User: The site on this target, the Fec operon regulator FecR from Oxalobacteraceae, includes a strand with backbone groups to hydrogen-bond and a mix of greasy and charged side chains. How does a 94-residue minibinder satisfy them together?

Target: MQAGDGSVSAGSARFNIRLFGQEVCVTCLAGRLRVVQNGNDAELAAGEQLRYRPAHFGIARAVRAGEVSAWRQRLLVFKQSTLAEVVDEVNRYRPGKLILNNDVLGKARVQASFSLDRLDDVIALIQDAYGARVTRLPGGIVLFG

Starting binder: MELRFRLRGNILRIVIIITSRREVSSELWMDALHRIYLLLGGYPVDFNIDIRPRRLTVVADVDLSEFEDPSDEAANLRPLTYNVAERLNREIQN

Predicted starting complex, target first:
Amino acid sequence: MQAGDGSVSAGSARFNIRLFGQEVCVTCLAGRLRVVQNGNDAELAAGEQLRYRPAHFGIARAVRAGEVSAWRQRLLVFKQSTLAEVVDEVNRYRPGKLILNNDVLGKARVQASFSLDRLDDVIALIQDAYGARVTRLPGGIVLFG
Amino acid sequence: MELRFRLRGNILRIVIIITSRREVSSELWMDALHRIYLLLGGYPVDFNIDIRPRRLTVVADVDLSEFEDPSDEAANLRPLTYNVAERLNREIQN
Repeated sequence: MQAGDGSVSAGSARFNIRLFGQEVCVTCLAGRLRVVQNGNDAELAAGEQLRYRPAHFGIARAVRAGEVSAWRQRLLVFKQSTLAEVVDEVNRYRPGKLILNNDVLGKARVQASFSLDRLDDVIALIQDAYGARVTRLPGGIVLFG
Repeated sequence: MELRFRLRGNILRIVIIITSRREVSSELWMDALHRIYLLLGGYPVDFNIDIRPRRLTVVADVDLSEFEDPSDEAANLRPLTYNVAERLNREIQN
């Protein structure tokens, strides 16, 4: 699971994730979690909490194990946007092209953020939330009907 | 599956419960969670998540205070949330 610019993974577990502004706060309640952000890595046991935000891995650490890498925070953030605007912006960064073949779909309201490293998440959102039919073509071209 | 919505003030509580007759891999549960996050993670939101071998429970408290009309945004989210939850439920049952 992505959460902001980090990722959370777990087996059977109970946990809380709070997203406020650009901050992510992860709390493990039962089981175990792994949190990875920008080359930083921590494991959380029950009762442990970690906070992170773009370019900052929090101080309230449970575990630090990973090697620091030169990765930078890369997100596209959309506030009260249309789906057409989201697709236009994603097309500036993504190889290939996303094409909306539906004017009503293009006017749908979107509040979301996407990692530049996972821009195909936009396809999943459009398909899952709006029920659009997806046609994949050569060269990374994706049509939404 | 169970899907519930309750707006109290500016906070929309969304409850999503997906149950399977068989054990579901943690990878599939985490994928389902990620797709719920894609829908709701653009808001200030508090997720309470419980992953069991045959059940996923997500309680999301979505803060709509930045909208002039929180009820209108809640109404916008309802069908989107239903579509996401229903698709996830179908995939988990298969």

Model: It starts by pairing its strand 3 with target residues A13 to L19, while its helices and loops touch the surrounding surface. Every structure here, and every gain, loss or tie, is computed rather than measured. Substitutions are always in the binder, and each design is compared with the best so far, the working design.

User: Binder L38 in helix 1 rests against target F114 and D121, and loop residue F67 against target Q80. Would L38→I with F67→H be expected to raise or lower binding?

Model: Neither; predicted binding is about unchanged, so the start remains the working design. I38 trades target F114 for L125. H67 hydrogen-bonds to target Q80 and Q111, but binder E66 loses its own bond to Q111, so the exchanges may cancel.

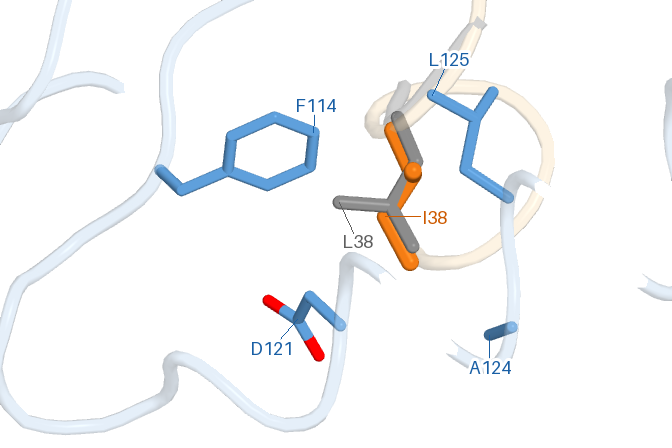
L38→I beside target F114, D121, A124 and L125, with the old side chain gray, the new one orange and target residues blue. Each close-up shows one of several predicted models, with close polar atoms joined by dashes; the text goes by what most predictions agree on, which may be fewer bonds.

User: Loop residue P44 touches target F20, and I49 in strand 3 lies against target F15 and I17. P44→L with I49→E: keep or toss?

Model: Toss; predicted binding worsens. No reliable pose emerges. A carboxylate between greasy side chains is a plausible cause, though P44→L may contribute.

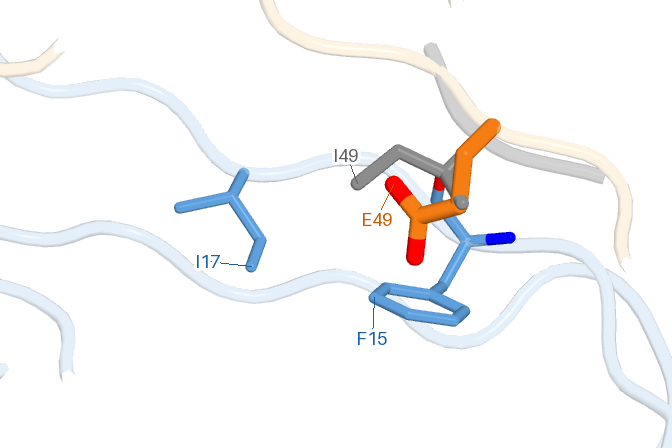
I49→E laid onto the earlier pose, with target F15 and I17.

User: N83 in helix 2 touches target A129 and hydrogen-bonds to its backbone. Is N83→R a gain or a loss?

Model: Seemingly a wash, as modelled. Arginine keeps that bond and also reaches target D128, Y130 and G131. Other polar contacts along helix 2 disappear, perhaps offsetting the longer reach.

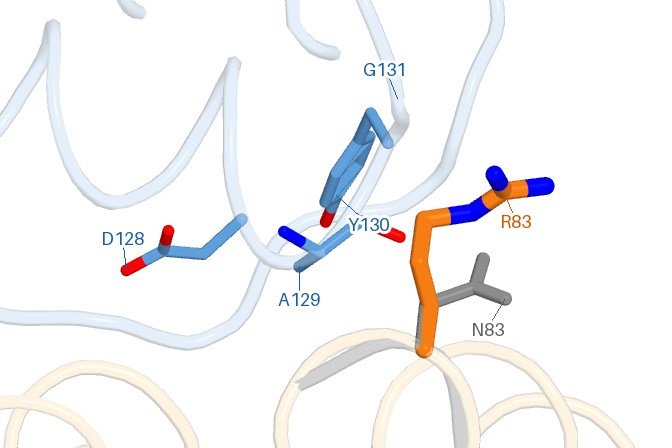
N83→R with target D128, A129, Y130 and G131.

User: Y37 in helix 1 contacts target M1, Q2, A3 and L19 and bonds to the G4 backbone, while binder P44 touches target F20. Does Y37→S with P44→N improve recognition?

Model: Yes, predicted recognition improves, and this becomes the working design. S37 still touches target M1 and bonds to the Q2 backbone. N44 keeps target F20 and adds a bond to the G21 backbone. Binder F47 and I49 now reach target M1, possibly because serine leaves room, but neither substitution can be credited alone.

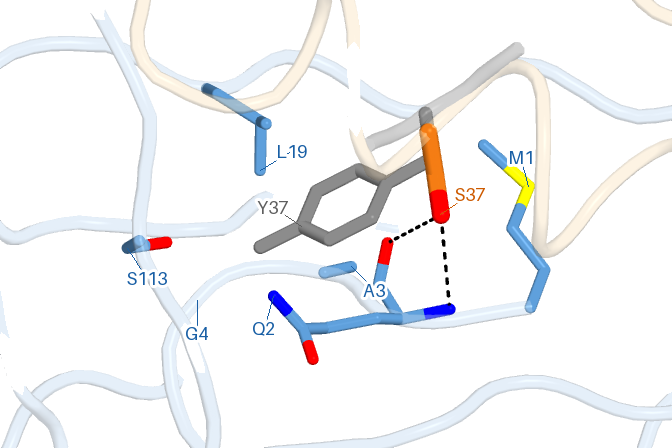
Y37→S with target M1, Q2, A3, G4 and L19.

User: In helix 1, L39 touches target L125, and G41 grazes target L19 and S113. I51 in strand 3 meets target S12 and F15 and pairs with A13. Are L39→D, G41→S and I51→R likely to make the binder stickier?

Model: No, it is predicted to be far less sticky. With no trustworthy pose, I can only infer that charges are poor replacements at two nonpolar contacts.

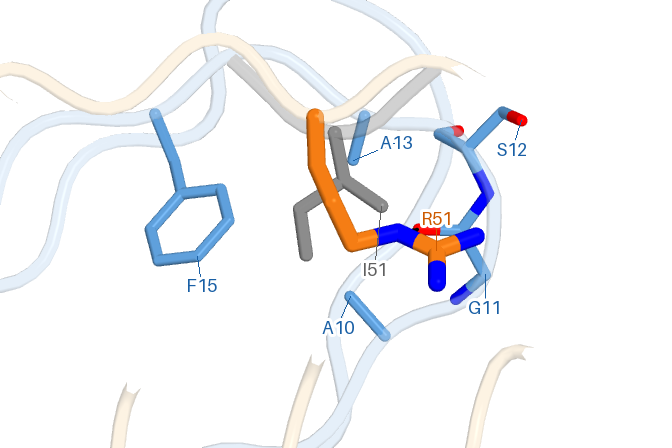
I51→R with target A10, G11, S12, A13 and F15.

User: Binder N44 bonds to target G21, and F47 in strand 3 presses against target M1 and I17. Would N44→P with F47→M raise or lower binding?

Model: Lower it, by the prediction. Proline cannot donate a hydrogen bond and loses the link to G21. M47 keeps the backbone pairing but loses the ring's packing. Either loss could matter.

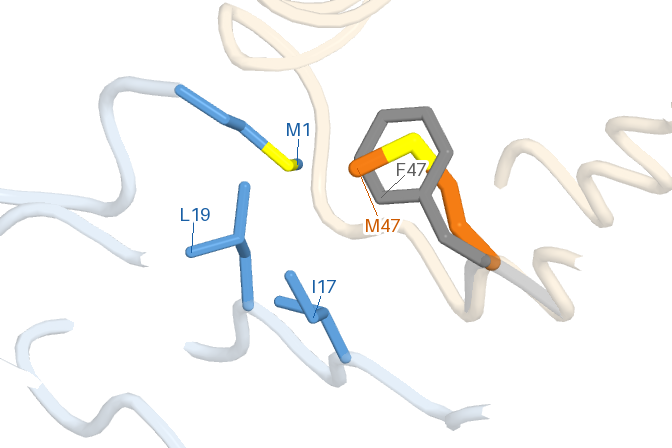
F47→M with target M1, I17 and L19.

User: H34 in helix 1 hydrogen-bonds to target R118 and D121, binder L38 touches that same D121, and N76 in helix 2 touches target R109. H34→I, L38→I and N76→D: keep or toss?

Model: Either; computed binding barely moves, and the working design stays. I34 touches target M1 and Q2, I38 adds target L125, and D76 has no stable partner. New packing may compensate for the lost bonds.

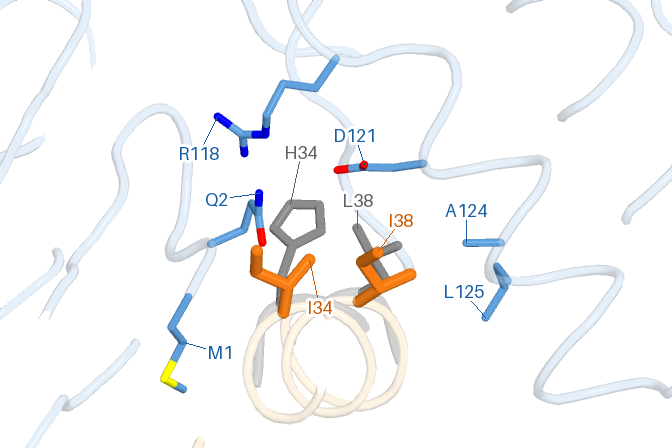
H34→I and L38→I with target M1, Q2, R118, D121 and L125.

User: L33 in helix 1 touches target M1, and L80 in helix 2 touches target A129 and Y130. Is L33→M with L80→K a gain or a loss?

Model: Seemingly neither, in the prediction. Both keep their partners, and K80 adds hydrogen bonds to target Y130 and the R109 backbone. These may only repay the cost of taking water away from lysine.

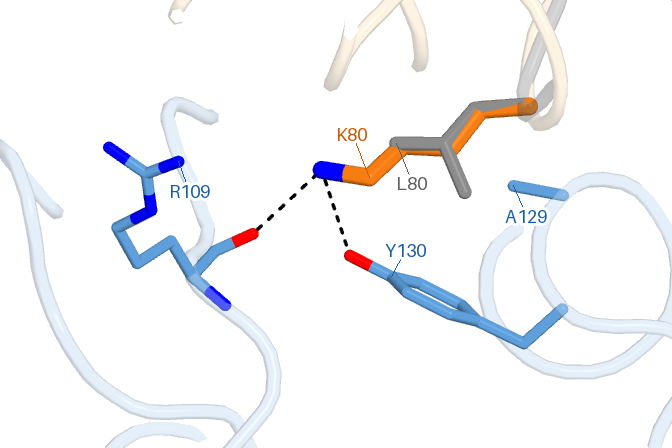
L80→K with target R109, A129 and Y130.

User: Binder N44 contacts target F20 and G21, and binder N76 leans on target R109. Does N44→P with N76→L improve recognition?

Model: No, modelled recognition worsens. L76 only brushes R109, the G21 bond goes, and binder S37 loses its bond to target Q2. Two losing designs now share P44, which casts suspicion on it without isolating it.

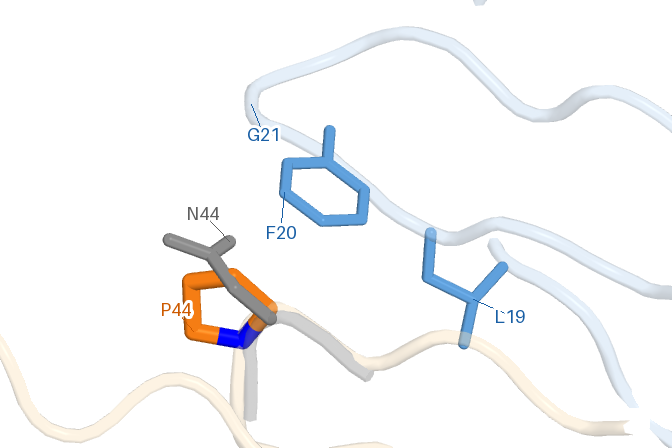
N44→P with target L19, F20 and G21.

User: In strand 3, F47 sits against target M1 and I17, and D50 against target R14. Is F47→Y with D50→E likely to make the binder stickier?

Model: No, predicted binding is about the same, so neither is carried forward. Y47 keeps the ring's contacts and adds target L19, which binder V45 stops packing against. E50 still touches R14. Both substitutions seem to preserve the relevant chemistry.

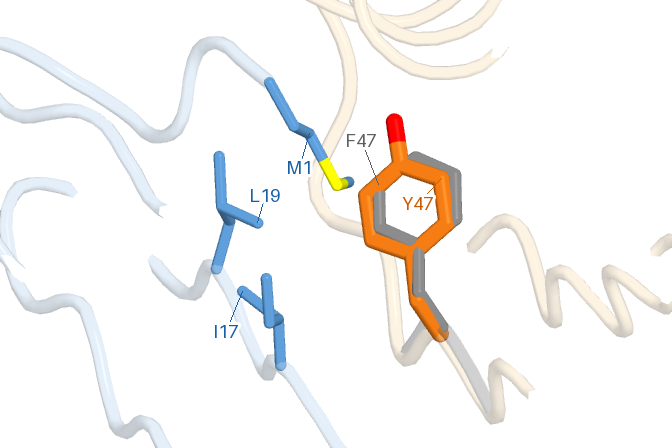
F47→Y with target M1, I17 and L19.

User: Binder D50 touches target R14, loop residue E66 forms a salt bridge with target K79 and a hydrogen bond with Q111, and E86 in helix 2 has no steady partner. Would D50→E, E66→R and E86→R raise or lower binding?

Model: Raise it greatly, the prediction says, and all three enter the working design. The contacts do not explain this: E50 still touches R14, R66 sits near the like-charged K79, and R86 remains unpartnered. The binder's more positive overall charge might matter, but no substitution is isolated.

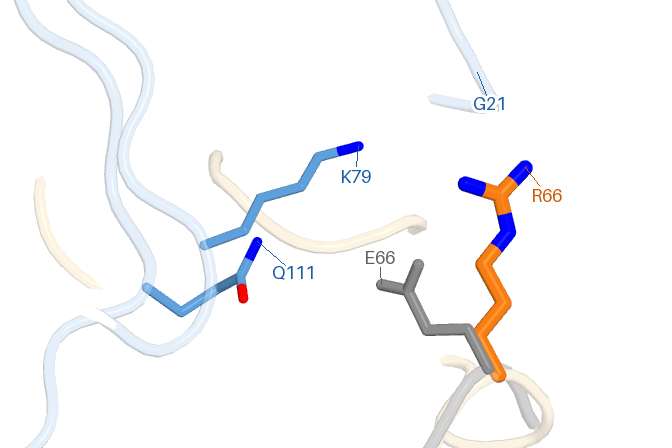
E66→R with target G21, K79 and Q111.

User: Binder N44 still contacts target F20 and G21, but binder N76 now only grazes target R109. N44→P with N76→L on this background: keep or toss?

Model: Toss; predicted binding worsens again. L76 has no lasting contact, and the bonds from binder positions 44 and 37 to the target backbone vanish. Since position 76 had little contact to lose, proline is the likelier cause.

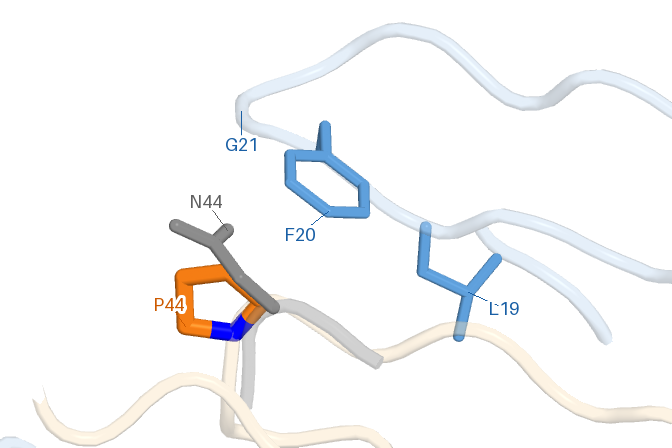
N44→P beside target L19, F20 and G21.

User: Binder F47 lays its ring against target M1 and I17. Is F47→Q alone a gain or a loss?

Model: A large predicted loss. Glutamine keeps the backbone bonds to target N16 and I17 but loses the packing, as methionine did. Tyrosine kept it and was tolerated, suggesting that this spot needs an aromatic ring.

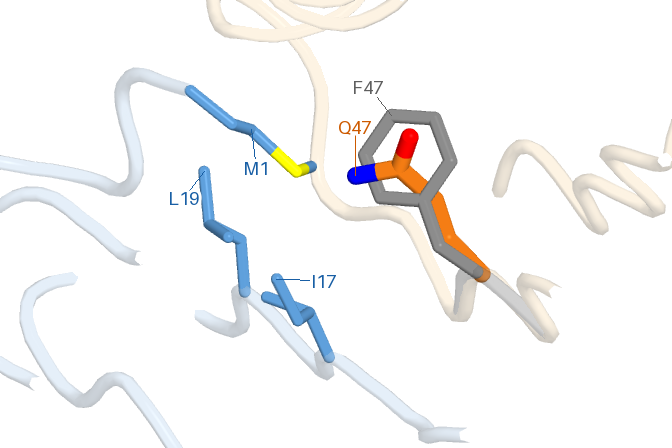
F47→Q with target M1, I17 and L19.

User: Binder E50 lies alongside target R14. Does E50→W improve recognition?

Model: No, computed recognition worsens. Tryptophan still touches R14, but lacks the negative charge that probably makes both aspartate and glutamate good neighbours for arginine.

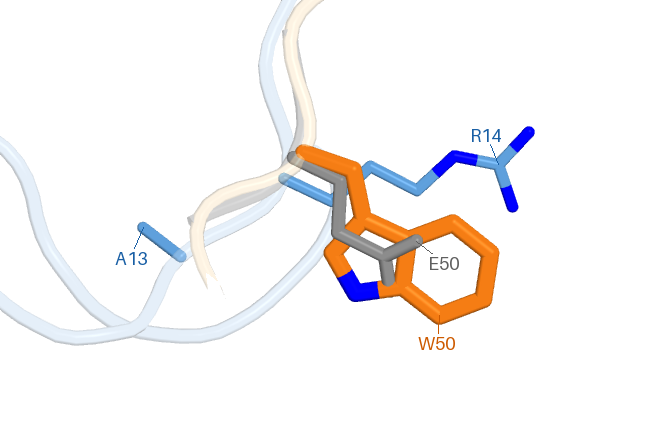
E50→W with target A13 and R14.

User: V45 in strand 3 meets target L19 through both backbone and side chain. Is V45→E likely to make the binder stickier?

Model: No, it is expected to be far less sticky. Both contacts persist, so the likely cost is chemical: a carboxylate against leucine gives up water without gaining a charged partner.

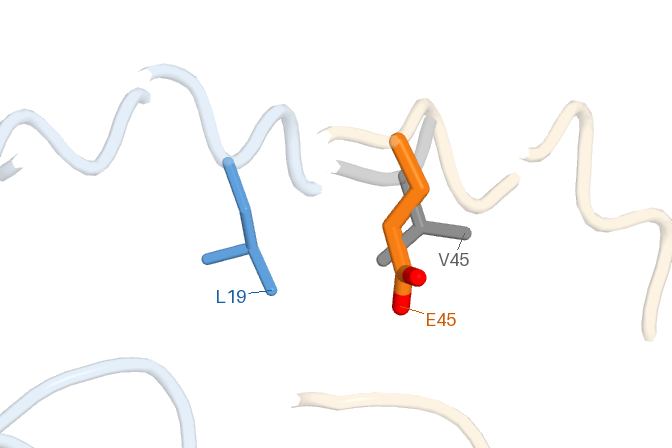
V45→E with target L19.

User: R35 in helix 1 forms a salt bridge with target D128. Would R35→N raise or lower binding?

Model: Raise it, as modelled, and N35 joins the working design. Asparagine makes no stable target contact, binder S26 leaves target G11, and the pose shifts. Giving up the bridge may let the binder settle more favorably, though the contacts alone do not explain the gain.

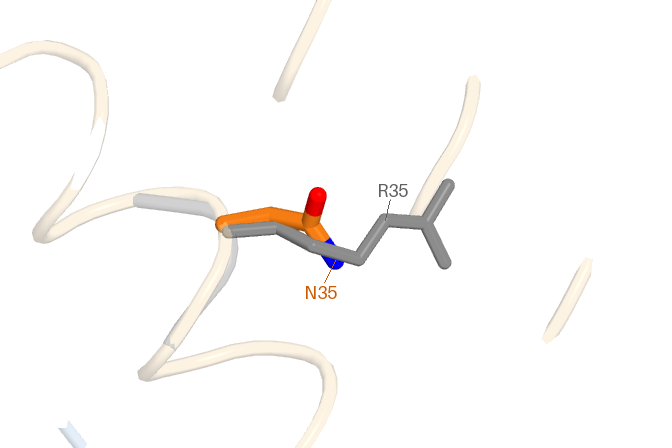
R35→N, with the old binder laid onto the new pose.

User: Binder L38 now only skims target Q2, and R52 in strand 3 skims target S12. L38→Q with R52→M: keep or toss?

Model: Either; predicted binding is essentially unaffected, and the working design stays. Q38 has no steady partner and M52 hardly reaches S12, so both positions appear peripheral in this pose.

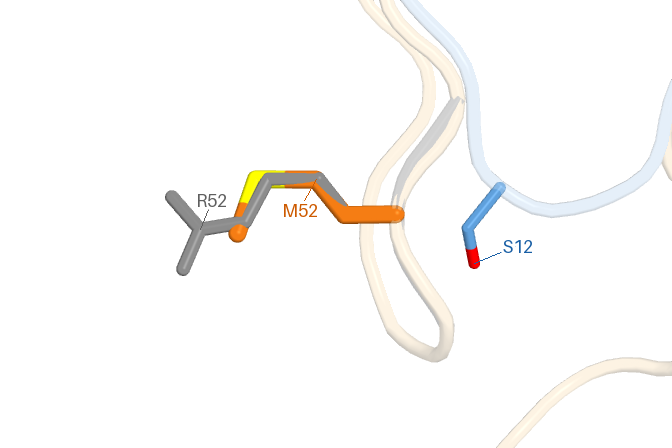
R52→M near target S12, with the old binder laid onto the new pose.

User: Binder I51 fits against target S12 and F15 and pairs with the A13 backbone. Is I51→F a gain or a loss?

Model: A large loss, by the computation. F51 keeps target A13 and F15 but trades S12 for A10, and binder S26 picks up target A10 and G11. Despite those added contacts, the ring may be too bulky or the wrong shape.

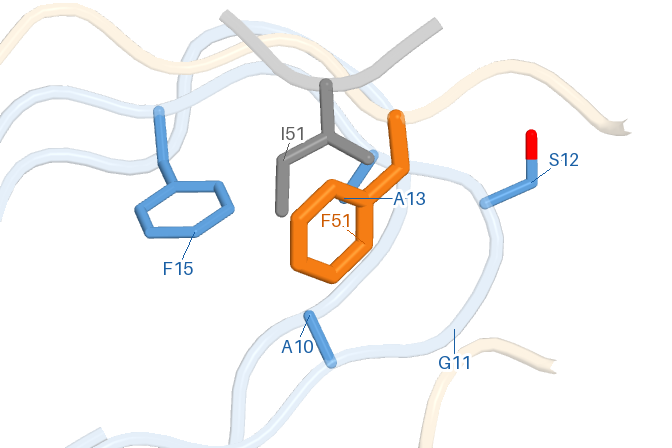
I51→F with target A10, G11, S12, A13 and F15.

User: Binder H34 now makes only glancing contact with target M1 and Q2. Does H34→L improve recognition?

Model: No; predicted recognition is about the same, so histidine stays. Leucine touches those residues just as lightly, probably too little for its chemistry to matter.

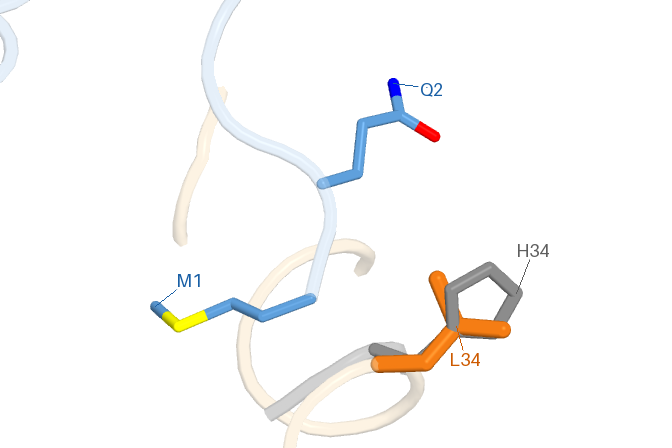
H34→L with target M1 and Q2.

User: Which design is best overall?

Model: The one carrying R35→N, Y37→S, P44→N, D50→E, E66→R and E86→R. It is predicted to bind far better than the start, with a confidently modelled interface.

Final binder: MELRFRLRGNILRIVIIITSRREVSSELWMDALHNISLLLGGYNVDFNIEIRPRRLTVVADVDLSRFEDPSDEAANLRPLTYNVARRLNREIQN

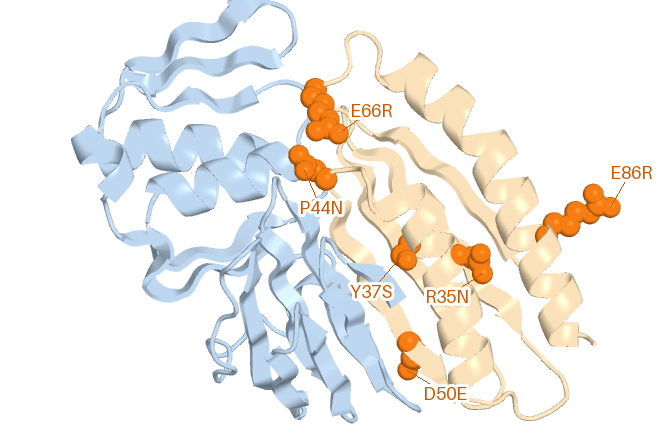
The final complex, with the target pale blue, the binder pale orange and side chains that differ from the start as orange spheres.

User: What does this target want from a binder?

Model: The predictions favor a strand whose positions 45, 47, 49 and 51 pair with the backbone of target L19, I17, F15 and A13. Pairing alone seems insufficient: the favored side chains are valine at 45, an aromatic ring at 47, and isoleucine at 49 and 51. The strand's other face is polar, with binder D46 bridging to target R18, binder N48 bonding to target N16, and an acid at 50 beside target R14.

Around the strand, binder M30, L33 and S37 gather on target M1, and the predictions favor serine at 37 together with asparagine at 44, both bonding to target backbone. They also prefer asparagine to arginine at 35, and favor arginines at 66 and 86 as a set with E50, for unclear reasons. Positions 34, 38 and 52 appear tolerant.

They argue against charges on the strand's greasy face, losing the ring at 47, large aromatics at 50 or 51, and probably proline at 44.